User: How can a helical binder cover exposed, greasy strands while accommodating the backbone polar groups and charged side chains among them? The target is N-alpha-acetyltransferase 38, the NatC auxiliary subunit, from Bilateria.

Target sequence: MRIKMTDGRILIGAFVCTDKDRNIILGSCDEYVNSPDSDEKEEPRVLGLAMVPGHHIVSIEIDDPET

Starting 80-residue minibinder: SNDEVDMLIAVLELMISSFKDLKKETDDKDAVDEVIKELKEILKEVKKSGDVSVVKEPAFRRLLRRTATLNRKYFKKLFQ

Predicted complex (target, then binder):
Amino acid sequence: MRIKMTDGRILIGAFVCTDKDRNIILGSCDEYVNSPDSDEKEEPRVLGLAMVPGHHIVSIEIDDPET
Amino acid sequence: SNDEVDMLIAVLELMISSFKDLKKETDDKDAVDEVIKELKEILKEVKKSGDVSVVKEPAFRRLLRRTATLNRKYFKKLFQ
């Protein structure tokens, strides 16, 4: 799963969970940015877990369906 | 660190809330209830221990995969 955020960052990871506010939890998450020297991001990360606020999401791409 | 623990608590609480909502809409109620029970046990342990060591356990990674499988139906509903 690839998520583009409103600040231009791209997060790539495995879908874990969503909620009714469309927040998304990614596992095994690696951050890819359009700006490679971005300041350390505010999103807390624990062993590849990231919580992506729904209002920060521009687009979601699923190019590896882990069925 | 406290930031890591707070993030893990927030993640677990979101997952529990999502599965409670999913339970209302799915026929897989027993599987959803089992996930909720396991998540609550982990949440209690994290709050008690104050660390994130559980995320390194293989059982936690397996739980995340089970969570993703069940919650994918909810994702499709919300994001079409």
């Amino acid at each position: 799963m690839r998520i583009k955020m409103t600040d231009g960052r791209i997060l790539i990871g495995a879908f874990v969970c969503t909620d009714k506010d469309r927040n998304i939890i990614l596992g095994s998450c690696d951050e890819y940015v359009n700006s490679p020297d971005s300041d350390e991001k505010e999103e807390p990360r624990v062993l590849g877990l990231a919580m992506v606020p729904g209002h920060h999401i521009v687009s979601i791409e699923i190019d590896d369906p882990e069925t | 660190s406290n930031d890591e623990v707070d993030m893990l608590i927030a993640v677990l609480e979101l997952m529990i809330s999502s599965f409670k909502d999913l339970k209302k809409e799915t026929d897989d109620k027993d599987a959803v209830d089992e996930v909720i029970k396991e998540l609550k046990e982990i949440l209690k342990e994290v709050k008690k221990s104050g660390d994130v060591s559980v995320v390194k356990e293989p059982a936690f990674r397996r739980l995340l995969r089970r969570t993703a499988t069940l919650n994918r139906k909810y994702f499709k509903k919300l994001f079409q």

Model: The binder approaches mainly with helices 1 and 3, mixing nonpolar packing with hydrogen bonds to the target's backbone. Every structure, gain, loss and tie here is a computational estimate, not a measurement. Each mutant is built from and compared with the incumbent, the best design so far.

User: Does M7N gain or lose affinity?

Model: It gains predicted affinity and becomes the incumbent. On helix 1, methionine lies against target V46 and A50; asparagine instead hydrogen-bonds to the backbone of target L49, plausibly satisfying an exposed polar group.

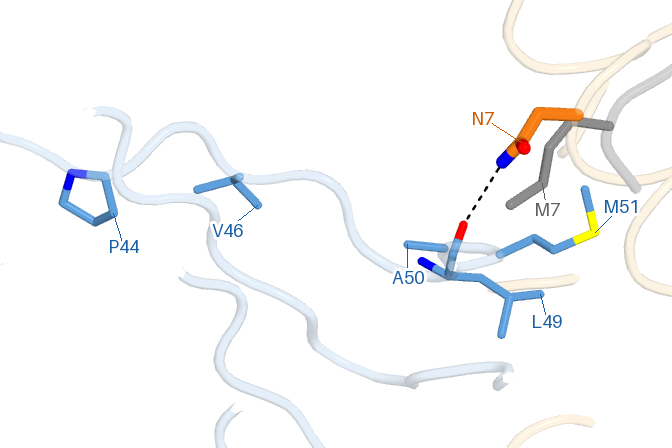
M7N near target V46, L49 and A50, with the old side chain gray, the new orange and target residues blue. Each close-up shows one of several predicted models, with close polar atoms joined by dashes; the text counts only contacts that most of the models share.

User: Predict the consequence of V11L, T67I, A68W and N71L for engagement.

Model: Probably much weaker engagement, with no reliable pose. In the incumbent, helix 3's A68 shares a backbone hydrogen bond with target V16, and N71 bonds to target T18's backbone. Tryptophan may crowd this close approach, though no mutation is isolated.

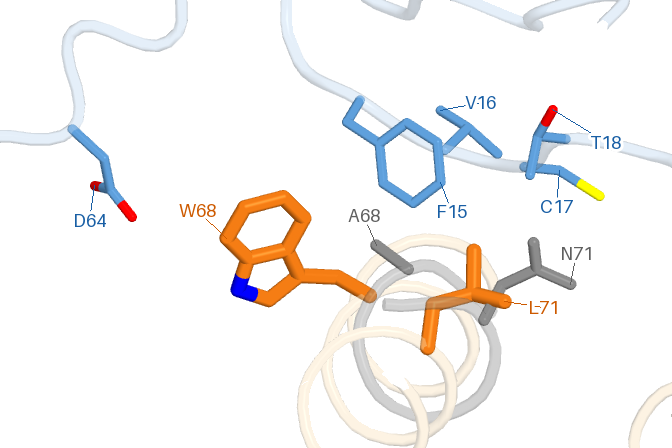
A68W and N71L overlaid on the earlier pose, near target F15, V16 and T18.

User: S18N, T67K, A68L and N71M: keep or toss?

Model: Toss; predicted binding worsens sharply, and placement becomes uncertain. This again enlarges A68 and removes N71's polar group, while also replacing helix 1's S18, another partner of target T18's backbone.

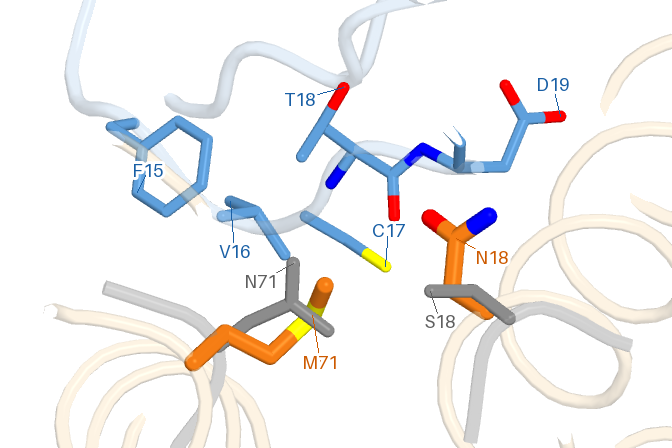
S18N and N71M overlaid on the earlier pose, near target C17, T18 and D19.

User: Does the L14D, D21N, L78V, F79L mutant gain or lose affinity?

Model: It loses predicted affinity and docks differently. Binder positions 14, 21 and 78 lose steady contact, and residue 79 leaves target T18, R22, I24 and I60 for Y32. Aspartate probably suits L14's place against target D19, I25 and M51 poorly.

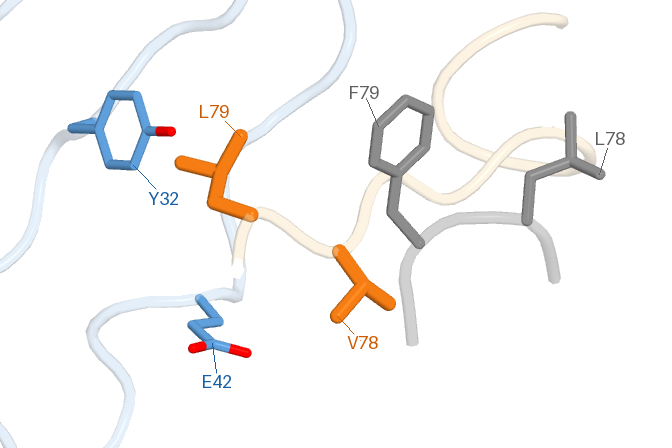
F79L and L78V near target Y32 and E42, with the old binder overlaid on the new pose.

User: What does F75D do to engagement?

Model: It probably weakens it greatly; no trustworthy pose emerges. F75, on helix 3, covers target M1, F15, T18, I60 and I62. Burying a carboxylate in that mostly nonpolar patch is likely costly.

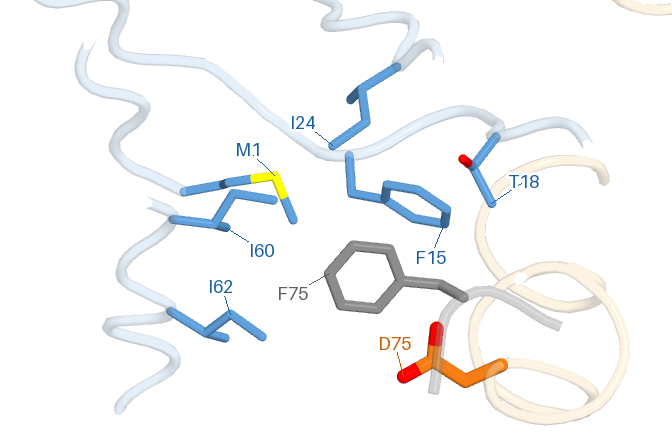
F75D overlaid on the earlier pose, near target M1, F15, I60 and I62.

User: V11A with L14R: keep or toss?

Model: Toss; modelled binding is far worse. Both helix 1 positions lose target I25, leaving A11 grazing target L49 and R14 grazing target M51. N7's hydrogen bond also disappears. Poorer nonpolar coverage may be responsible.

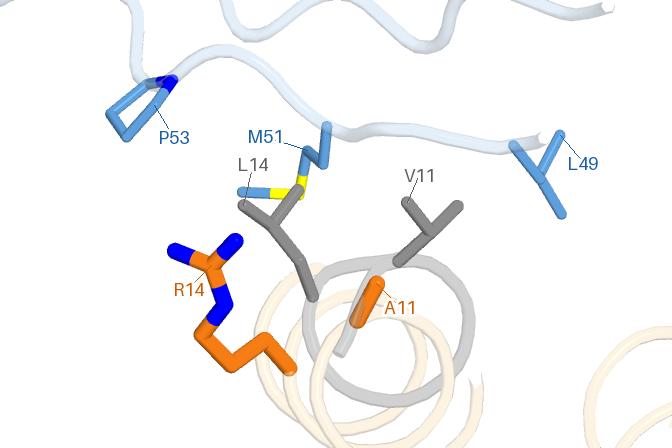
L14R and V11A near target L49 and M51, with the old binder overlaid on the new pose.

User: Do L64A and A68V raise or lower affinity?

Model: They lower predicted affinity greatly, leaving no dependable pose. Both original residues touch target V16, so the pair may remove useful packing at 64 while crowding the backbone contact at 68.

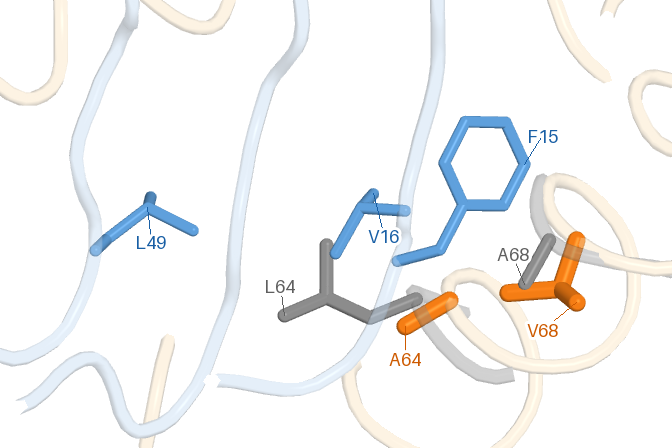
A68V and L64A near target F15, V16 and L49.

User: Predict engagement with L14A, S18K, F75W and F79Y.

Model: Probably weaker. K18 forms a salt bridge with target D19, but A14 retains only target M51, W75 only target T18, and Y79 no lasting contact. The charge pair apparently cannot repay the lost packing.

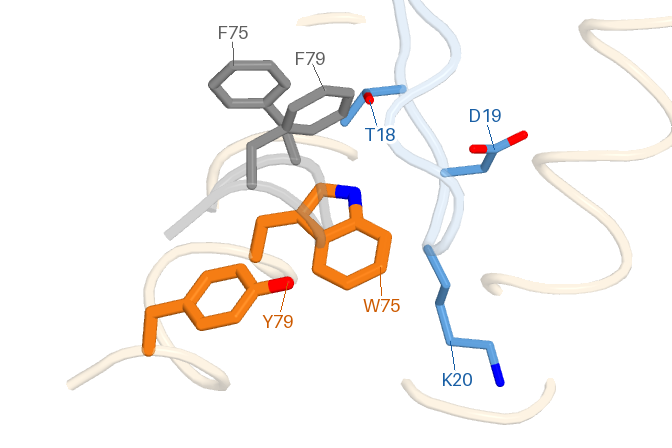
F75W and F79Y near target T18, D19 and K20, with the old binder overlaid on the new pose.

User: S18D: keep or toss, binding-wise?

Model: Toss; predicted binding falls steeply and the pose changes. Serine bonds to target T18's backbone beside target D19, whereas aspartate holds no steady contact. Repulsion between the carboxylates is a plausible cause.

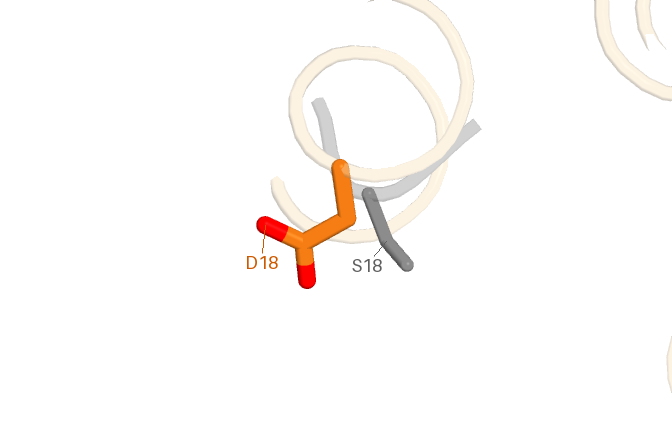
S18D, with the old binder overlaid on the new pose and no target residue close enough to draw.

User: Does F79W gain or lose affinity?

Model: Neither; predicted affinity is about unchanged, so F79 stays. Tryptophan keeps target R22, I24 and I60, adds I57 and hydrogen-bonds to T18. These extra contacts bring no evident benefit.

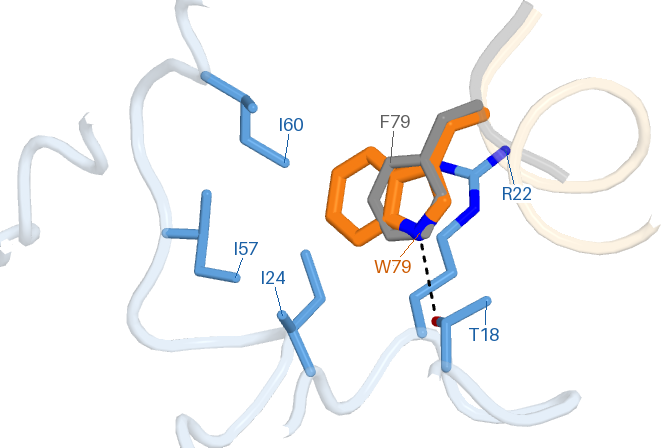
F79W near target T18, R22, I24, I57 and I60.

User: How do S18Q, Y74F, L78A and F79V affect engagement?

Model: It is probably far weaker, with no credible docking. In the incumbent, Y74 meets target D19, L78 meets target K20, and F79 reaches target I24 and I60. Trimming helix 3's end may loosen it, though S18Q could also contribute.

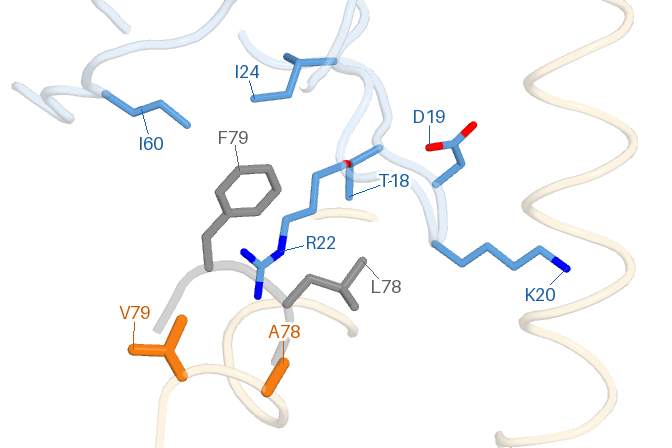
F79V and L78A overlaid on the earlier pose, near target K20, R22, I24 and I60.

User: F19Y with F75S: keep or toss?

Model: Toss; expected binding is much worse, and the pose is unresolved. Serine probably leaves F75's nonpolar patch uncovered. The effect of altering F19, which touches target C17, cannot be separated.

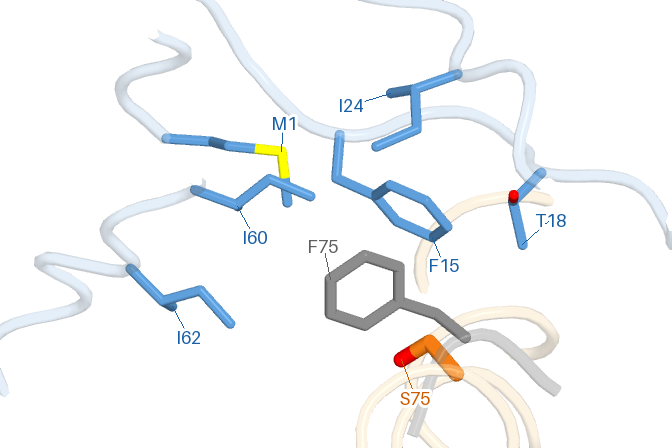
F75S overlaid on the earlier pose, near target M1, F15, I60 and I62.

User: Tell me whether the N7F, D21N, A68L, L78F mutant gains or loses affinity.

Model: It suffers a large predicted loss and cannot be placed reliably. Phenylalanine cannot reproduce N7's side-chain hydrogen bonding, and A68 again grows beside target V16. Either could matter, as could the other mutations.

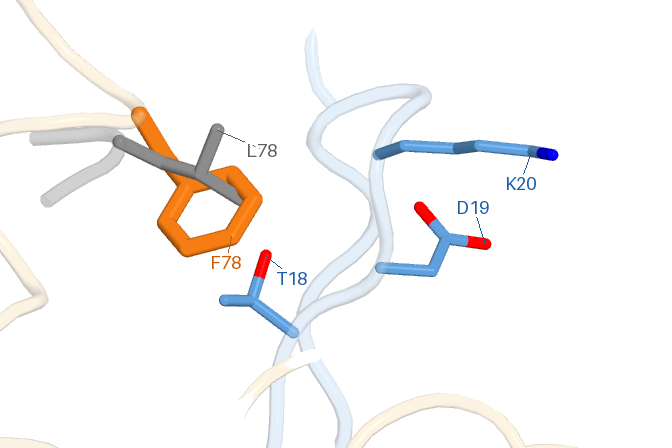
L78F near target T18, D19 and K20.

User: Predict the consequence of V11I, T67M, N71S and F75L.

Model: Probably stronger engagement; this becomes the incumbent. I11 adds target A50 to I25 and L49. M67 rests on target V16 and C17, where threonine only brushes V16. S71 keeps target F15 and C17 without asparagine's hydrogen bond, and L75 preserves phenylalanine's contacts. N7's bond also goes, so broader packing seems to outweigh lost polar contacts, though no single mutation earns the credit.

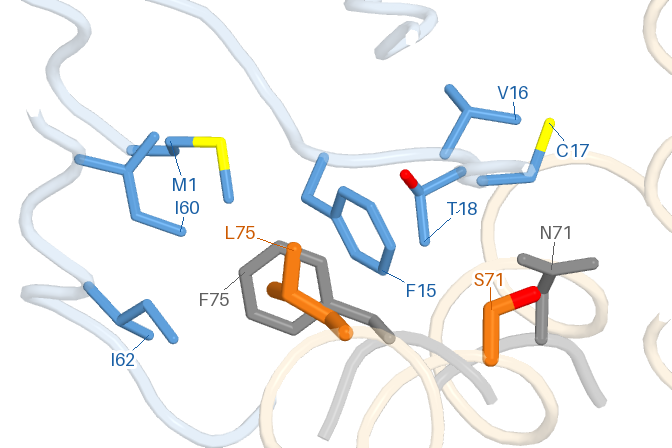
F75L and N71S near target F15, C17, I60 and I62.

User: F19E, L64F, M67Q and F79Y: keep or toss?

Model: Toss; computed binding worsens greatly. F64 and Q67 retain their partners, and Y79 gains a bond to target R22's backbone while losing target I57. E19 loses target C17, suggesting that charge suits this spot poorly.

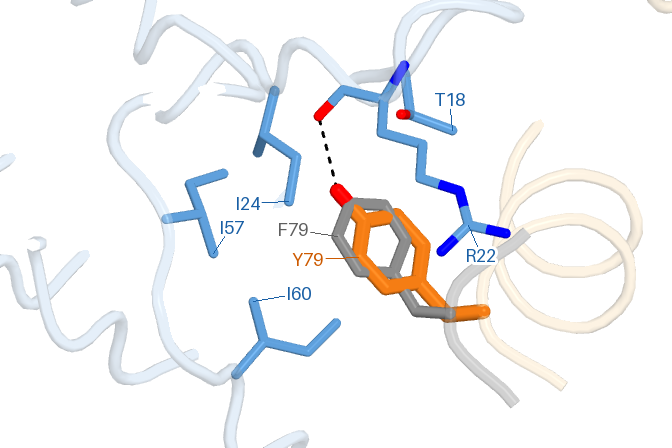
F79Y near target R22, I24, I57 and I60.

User: Does S18A with F19M gain or lose affinity?

Model: It gains predicted affinity, and both mutations carry forward. A18 trades the bond to target T18 for packing against target D19, while M19 keeps target C17. Binder D21 now bonds to target K20's backbone, despite nearing the like-charged target D19. Small alanine and flexible methionine may let helix 1 settle better.

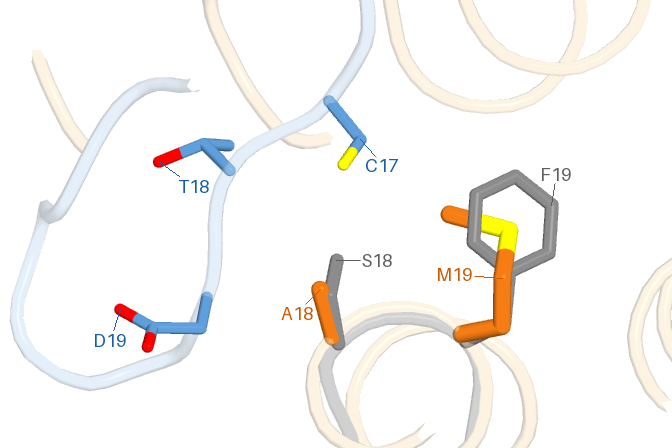
S18A and F19M near target C17, T18 and D19.

User: What happens to engagement with F60L and L64A?

Model: It probably weakens. L60 keeps target L49 and adds L47, and A64 still touches target V16, but binder M67 and S71 both lose target C17. Smaller side chains may change how helix 3 sits.

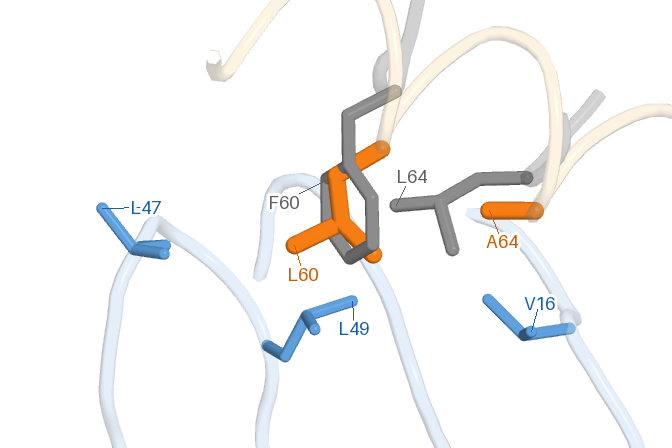
F60L and L64A near target V16, L47 and L49.

User: M19I with D21M: keep or toss?

Model: Toss; predicted binding worsens. Branched I19 scarcely reaches target C17. M21 removes the like-charge pairing with target D19 but forfeits the bond to target K20's backbone, and the losses apparently dominate.

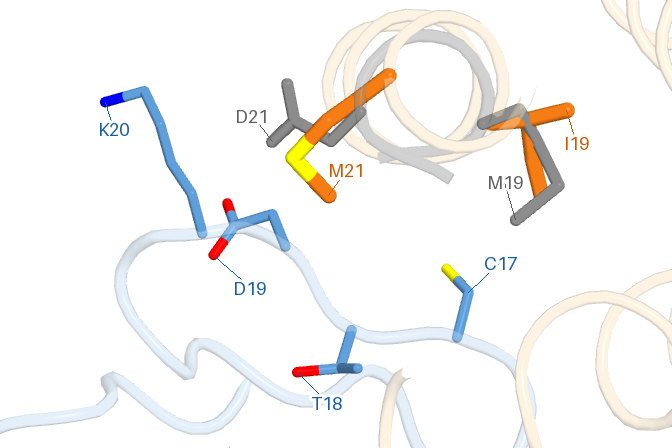
D21M and M19I near target C17, D19 and K20.

User: Which design comes out best, and what does this target want?

Model: The best carries M7N, V11I, S18A, F19M, T67M, N71S and F75L. It is predicted to bind far better than the start, with a confidently modelled interface.

Its sequence: SNDEVDNLIAILELMISAMKDLKKETDDKDAVDEVIKELKEILKEVKKSGDVSVVKEPAFRRLLRRMATLSRKYLKKLFQ

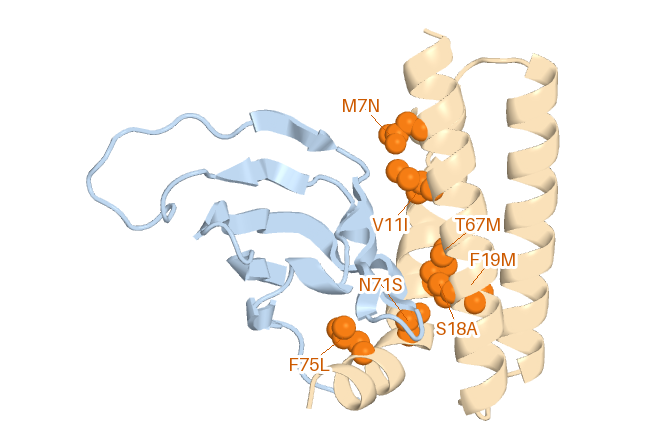
The final complex, with the target pale blue, the binder pale orange and mutated side chains as orange spheres.

The predictions favor broad nonpolar coverage. On helix 1, I11, L14 and M15 cover the patch around target I25, L49 and M51, while M19 reaches target C17. On helix 3, F60, L64 and M67 span target L49, V16 and C17. Position 75 suits leucine or phenylalanine against target F15, I60 and I62, and position 79 suits phenylalanine or tryptophan against target I24 and I60.

Near the target's backbone, they favor small residues: alanine or serine at binder position 18 and alanine at 68, with serine or asparagine at 71. They disfavor aspartate at 18 or 75. Less certainly, since these mutations come only in combinations, they disfavor bulk at 68, charge at 14 or 19, and shrinking 64, 78 or 79.